Biochemist: The target is a HIT domain-containing protein from Granulosicoccus, possibly just one domain of it, and the binder is a 78-residue minibinder.

Target sequence: MSIHPRILADTLEVCTTTSAHIRLMNDSRWPWLILLPVQDGIEELHDLTHQQRDGFMADVNQVSRVVQQVTSCKSVNVAMLGNVVAQLHCHVVARDEGDPNWPAPVWGFGSSVAYGAKPAETLMRAVIKSFR

Starting binder: MEETPEELRKEAEDRVEFFAFLMEEMFRENPPNPENAEKFTDTADRALLGIKADFPDNPEIQKKAEEAYREILAKLKQ

The predicted pose of the binder on its target:
Amino acid sequence: MSIHPRILADTLEVCTTTSAHIRLMNDSRWPWLILLPVQDGIEELHDLTHQQRDGFMADVNQVSRVVQQVTSCKSVNVAMLGNVVAQLHCHVVARDEGDPNWPAPVWGFGSSVAYGAKPAETLMRAVIKSFR
Amino acid sequence: MEETPEELRKEAEDRVEFFAFLMEEMFRENPPNPENAEKFTDTADRALLGIKADFPDNPEIQKKAEEAYREILAKLKQ
């Protein structure tokens, strides 16, 4: 099982559940998680079976919940965009008024700002704990 | 797997530091000014309330969260 090199290069590892690889986008401008199905060869959401999709989306929902709890953000954006990286991956992004590019989507805006270890660990540990 | 008191205290301190970190990231991208101060205040209000709700039995952490909150508000008055 491999994750697309561009995703590996842009993210930090968080955990793997029975349904998903969960990663943190290495861009501290927004709290931003990526989930990829654990199954090989999945490019579109409809490539997953009903059972696989239910498990995957339950994990997306859990990440959305914990991200909002930890950040107290006004809104969580959930999206799947496959034009550059075809491997199915789901973005979960905490959004708040005053964050960069608000209210427009985060994609394509500016240049990423890498995390320092401490804030990344704080967010990653909260996500990991939510799946125990 | 119930967390120990020390682990809960560390988690709470990390949350307060993370709140300050996120506010600083937003300030760097959108420096505070009279037009955006209310929106940053709303954000800080939610974060403070969230920390208090998540750590209701830890008055030391609630005090630290309130101190971080006041520092943020002071920056909005610049």

Where does the binder sit?

Structural biologist: Its first two helices cover a site formed by the target's helical residues around Val70 and from Lys118 to Lys129, along with loops bearing Ser28, Pro31, Ser72 and Asp96 to Pro100. All the structures and binding outcomes here are computed predictions, and none has been measured.

Biochemist: What does Thr43Lys do to the starting binder?

Structural biologist: Predicted affinity increases, and this design becomes the baseline. In the binder's second helix, threonine simply rests against the target's Asp96. Lysine keeps that contact, adds a salt bridge to it and hydrogen-bonds to the backbone of target Thr71. A long, positive side chain seems well suited to reaching both acceptors.

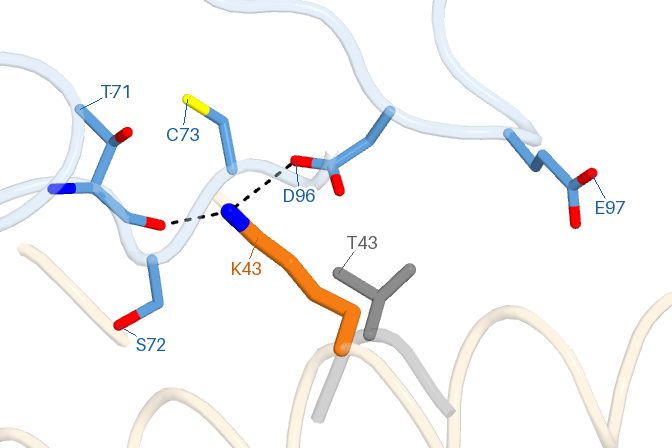
Thr43Lys near target Thr71, Ser72 and Asp96, with the old side chain in gray, the new one in orange and target residues in blue. The close-ups each come from a single predicted structure, whose polar contacts are dashed; a bond that most other predictions lack is treated as absent in the text.

Biochemist: How about Glu17Met+Phe18His+Asn30Tyr+Phe40Tyr?

Structural biologist: That brings a large predicted loss. In the first helix, Met17 gives up the salt bridge to target Lys118. Phe18 lies against the target's Val70, Pro119, Thr122 and Leu123, whereas the smaller, more polar histidine reaches only Pro119 and Thr122. Both new tyrosines hydrogen-bond to the target's backbone. Poorer hydrophobic packing is a plausible cause, though the substitutions aren't separated.

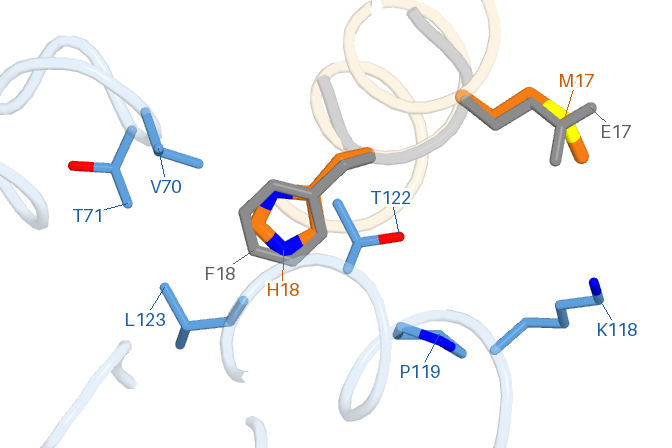
Phe18His and Glu17Met beside target Val70, Lys118, Pro119, Thr122 and Leu123.

Biochemist: And Glu3Tyr+Glu11Asp+Asp54Gln?

Structural biologist: Predicted binding is reduced. Tyr3, near the binder's N-terminus, trades a salt bridge with target Lys129 for packing on Lys129 and Arg132. Gln54, in the second helix, loses the aspartate's hydrogen bond to target Gln69. Asp11 bridges to target Arg125 as well as Lys129, so the lost polar contacts are the likelier culprits.

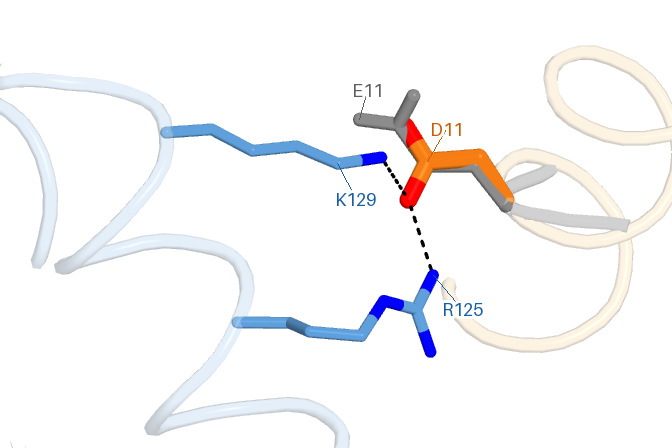
Glu11Asp beside target Arg125 and Lys129.

Biochemist: What happens with Arg46Glu?

Structural biologist: Predicted affinity decreases sharply. From the second helix, the arginine hydrogen-bonds to the backbone of target Ser72, lies against Lys74 and forms a salt bridge with Asp96. Glutamate only grazes Ser72. It can't donate that hydrogen bond, and its negative charge is presumably unwelcome near Asp96.

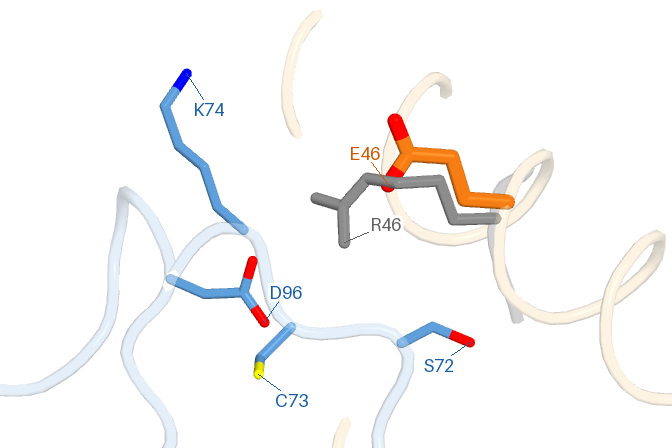
Arg46Glu with target Ser72, Cys73, Lys74 and Asp96.

Biochemist: What about Glu29Leu?

Structural biologist: Predicted binding is essentially unchanged, so the baseline stays. At the end of the first helix, leucine keeps the glutamate's contact with target Pro100 and also touches the target's Arg29. The position apparently doesn't need a charge.

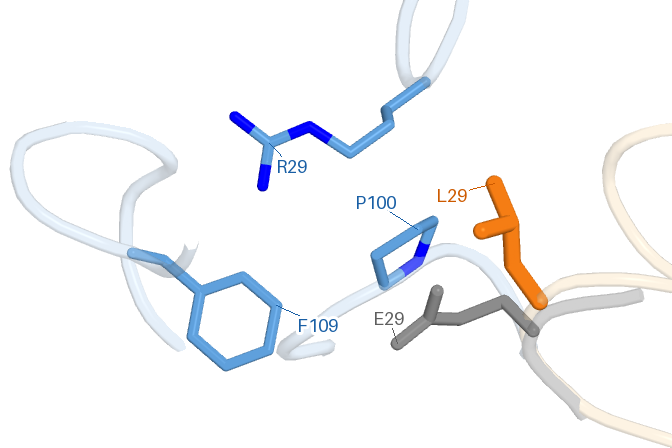
Glu29Leu near target Arg29, Pro100 and Phe109.

Biochemist: How does Glu3Ser+Glu11Asp+Ala37Val+Lys39Ala fare?

Structural biologist: It gives a predicted gain and becomes the baseline, with Lys43 retained. Ser3 replaces the salt bridge to target Lys129 with a hydrogen bond, and Asp11 again pairs with both Arg125 and Lys129. In the second helix, Ala39 still touches target Glu97, while position 37 has no lasting target contact either way. Aspartate suits that basic patch, but it also appears in a design with reduced predicted binding, so it can't take sole credit.

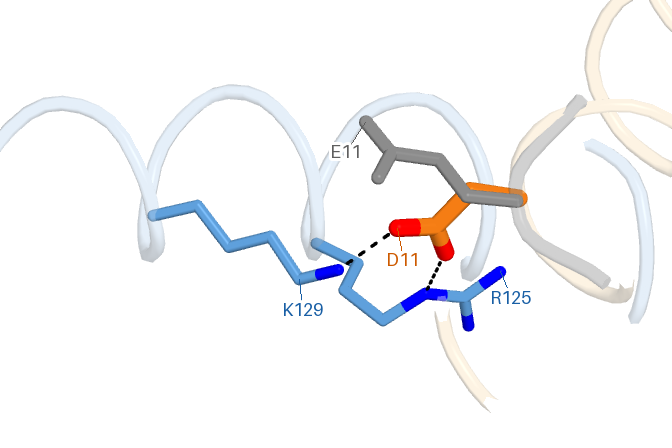
Glu11Asp with the target's Arg125 and Lys129.

Biochemist: What comes of Phe18Asp+Met26Tyr+Glu29Asp?

Structural biologist: Predicted binding is greatly reduced, and the binder shifts on the target. Asp18 keeps only target Thr122 from the phenylalanine's contacts. Tyr26 loses the target's Gly98 and Asp99, Asp29 loses its Arg29 and Pro100, and the salt bridges from binder Asp11 disappear. A charge facing a hydrophobic patch is probably costly, though any of these substitutions could contribute.

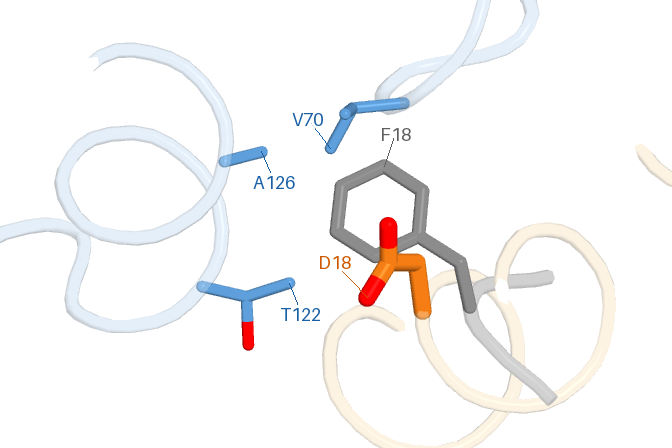
Phe18Asp near target Val70, Thr122 and Ala126, with the old binder laid onto the new pose.

Biochemist: And Phe40Tyr by itself?

Structural biologist: Predicted affinity holds about level, and phenylalanine stays. Either ring rests on target Gly98, and tyrosine adds a hydrogen bond to its backbone. That bond may only repay the cost of taking the hydroxyl out of water.

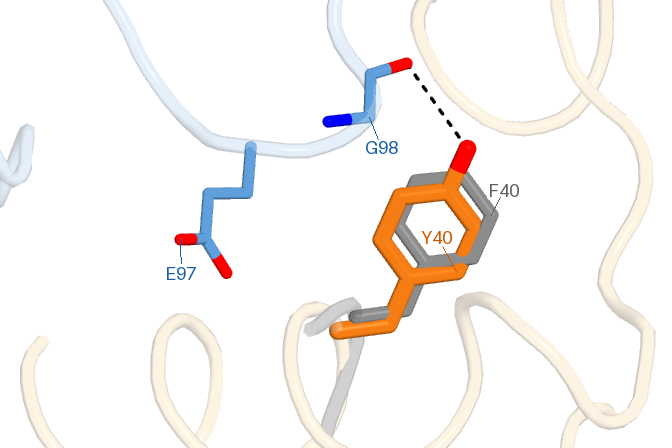
Phe40Tyr beside target Glu97 and Gly98.

Biochemist: What does Asp14Glu+Glu29Tyr+Arg46Ile+Ala47Ile do?

Structural biologist: The predicted loss is large. Glu14 keeps the salt bridge to target Arg125 but leaves Thr122, and Tyr29 touches the same residues as the glutamate. Both isoleucines merely brush the target, so Arg46's hydrogen bond and salt bridge are gone, and several first-helix contacts vanish too. Given Arg46Glu, removing the arginine is a likely contributor.

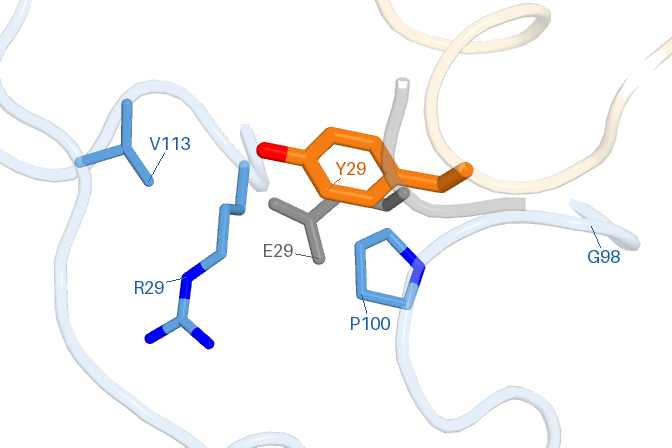
Glu29Tyr near target Arg29, Gly98, Pro100 and Val113.

Biochemist: What about Arg15His?

Structural biologist: Predicted affinity falls steeply. From the first helix, Arg15 lies against target Val70 and hydrogen-bonds to the backbone of Gln69 and Val70. Histidine makes only glancing contact with Val70, probably because it is too short to reach those carbonyls.

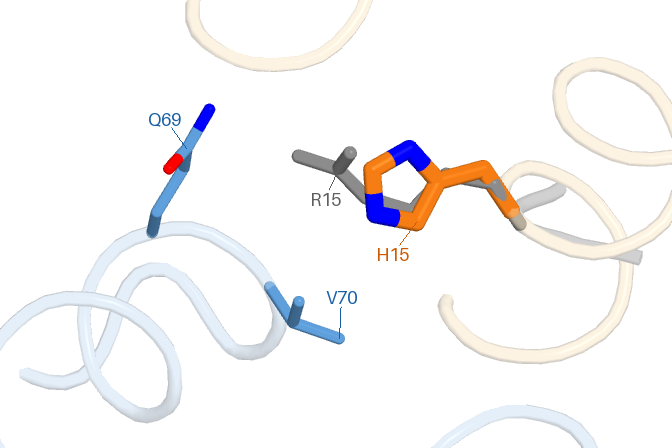
Arg15His beside target Gln69 and Val70.

Biochemist: And Phe21Trp?

Structural biologist: There is no appreciable predicted change, so the baseline stands. Both rings sit against the target's Ser28, Tyr115 and Pro119. This first-helix position seems to have room for tryptophan, but the larger ring finds no new partner.

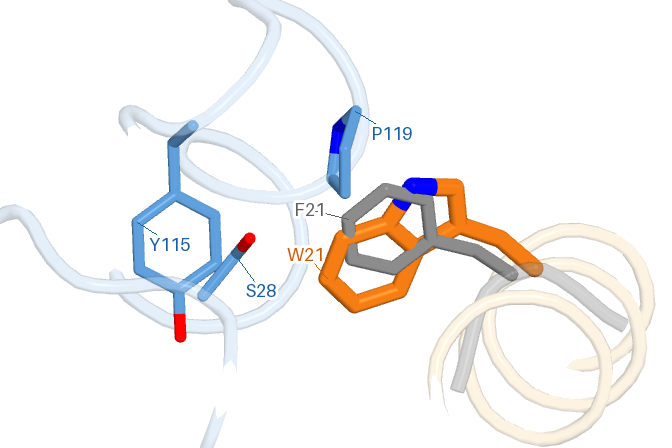
Phe21Trp with target Ser28, Tyr115 and Pro119.

Biochemist: What does Leu22His give?

Structural biologist: Predicted binding is about the same, and leucine stays for now. It touches the target's Pro31 and Thr71, whereas histidine touches only Pro31. The leucine's contact with Thr71 appears dispensable.

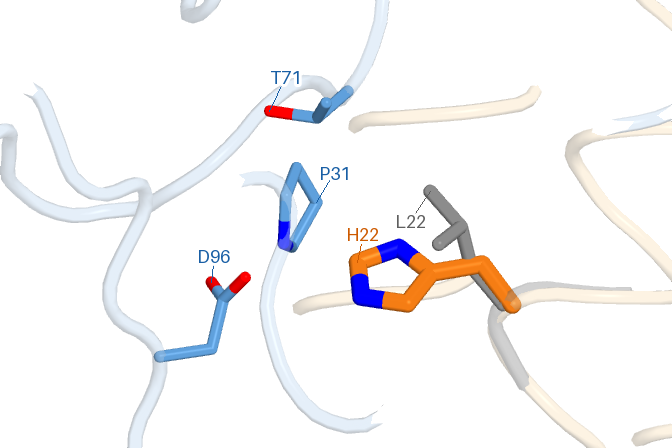
Leu22His near target Pro31, Thr71 and Asp96.

Biochemist: How about Asp14Ser?

Structural biologist: Predicted affinity is essentially unchanged, and aspartate is kept. Serine still meets target Thr122 but drops the salt bridge to Arg125. That bridge may be redundant, since binder Asp11 also pairs with Arg125.

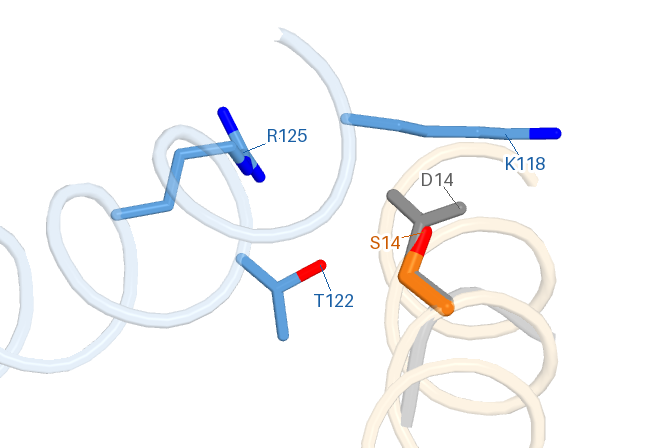
Asp14Ser beside target Lys118, Thr122 and Arg125.

Biochemist: What happens with Phe18Tyr+Ala39Leu+Phe40Ile+Lys43Ile?

Structural biologist: Predicted binding is much reduced. Tyr18 loses target Leu123, Ile40 comes away from Gly98, and Ile43 forfeits the lysine's bonds to Thr71 and Asp96. Leu39 still touches target Glu97, but the first helix loses contacts with the target's Ser28 and Pro31. Removing Lys43 probably matters, although so many changes prevent a clean assignment.

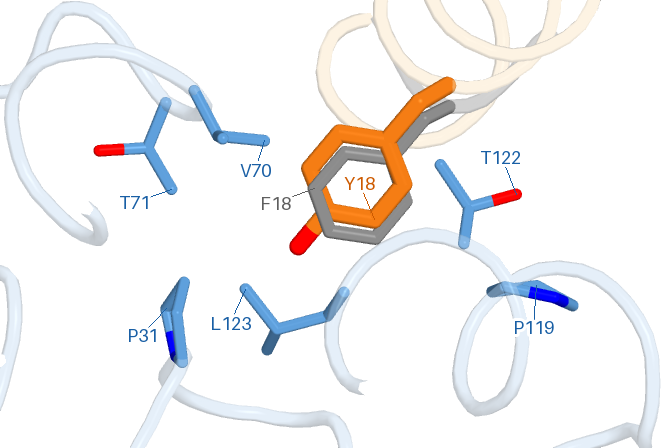
Phe18Tyr among target Val70, Pro119, Thr122 and Leu123.

Biochemist: And Met1Ser+Leu22His+Ala47Met?

Structural biologist: Predicted affinity increases, making this the new baseline. Ser1 settles against target Arg132, which methionine scarcely reaches. His22 again keeps only target Pro31, while Met47 extends from the second helix to Thr71, where alanine just skims Ser72. Methionine may cover the surface that leucine vacates. Since Leu22His alone is neutral, the gain presumably needs at least one of the other substitutions.

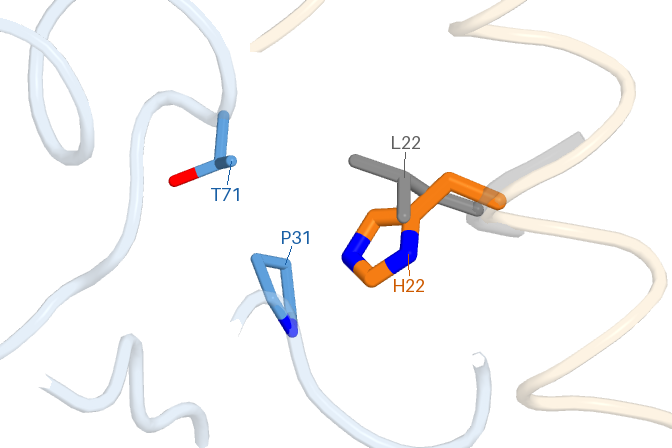
Leu22His beside target Pro31 and Thr71.

Biochemist: What about Lys10Arg+Phe21Trp+Glu60Asp?

Structural biologist: Predicted binding hardly moves, so none is carried forward. Arg10, like lysine, puts a positive charge against target Arg125. Trp21 keeps the phenylalanine's partners, and position 60, in the third helix, has no stable target contact. These conservative swaps leave the chemistry much as it is.

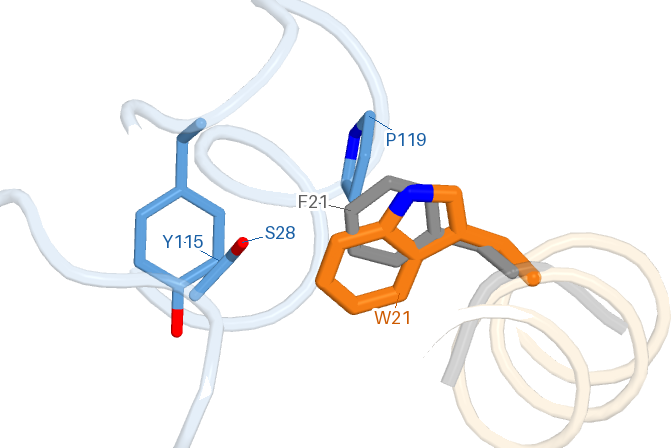
Phe21Trp near the target's Ser28, Tyr115 and Pro119.

Biochemist: How does Arg46Gln fare?

Structural biologist: It brings a predicted loss. The binder's main chain still hydrogen-bonds to target Ser72, but the arginine's bond to the Ser72 backbone and its salt bridge to Asp96 are lost. The drop is milder than with glutamate, albeit from a different baseline, which fits removing a helpful charge without adding a repulsive one.

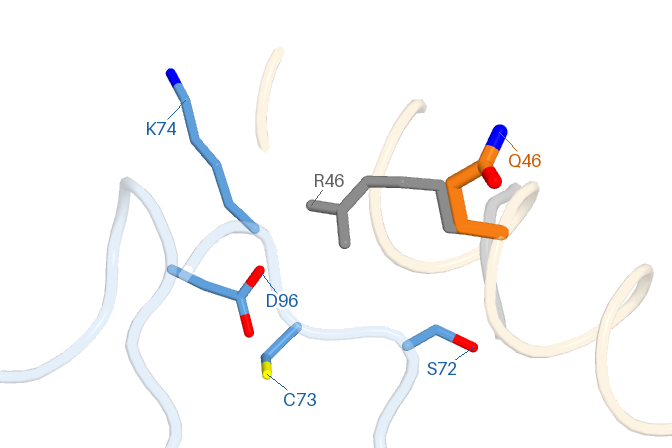
Arg46Gln with target Ser72, Cys73, Lys74 and Asp96.

Biochemist: Which design comes out best overall?

Structural biologist: The one carrying Met1Ser+Glu3Ser+Glu11Asp+Leu22His+Ala37Val+Lys39Ala+Thr43Lys+Ala47Met. It shows a large predicted gain over the start, and its interface is modelled with confidence.

Final binder: SESTPEELRKDAEDRVEFFAFHMEEMFRENPPNPENVEAFTDKADRMLLGIKADFPDNPEIQKKAEEAYREILAKLKQ

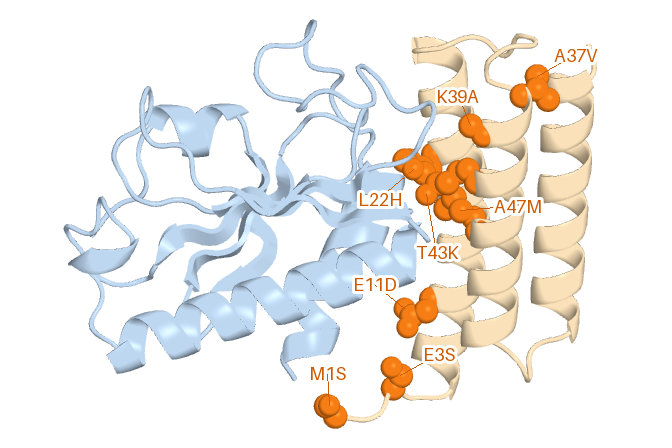
The whole final complex, with the target in pale blue, the binder in pale orange and side chains that differ from the start as orange spheres.

Biochemist: So what does this target want from a binder?

Structural biologist: The predictions most clearly favor long, positive hydrogen-bond donors at binder positions 15, 43 and 46. Arg15 reaches the target around Val70, while Lys43 and Arg46 pair with its Asp96 and the backbone of Thr71 and Ser72. Single substitutions support each of these.

They also appear to favor phenylalanine at binder position 18, on the patch formed by target Val70, Pro119, Thr122 and Leu123. Every replacement there accompanies a large predicted loss, though always alongside other substitutions. With similarly indirect support, they favor an aspartate at 11 facing target Arg125 and Lys129, and a methionine at 47 against target Thr71.

There is more latitude elsewhere in the binder: either aromatic tried at 21 or 40, serine at 14, histidine at 22 and leucine at 29 are all tolerated. The predictions argue against shortening Arg15, removing or reversing the positive charges facing target Asp96, and putting polar or charged groups at binder position 18.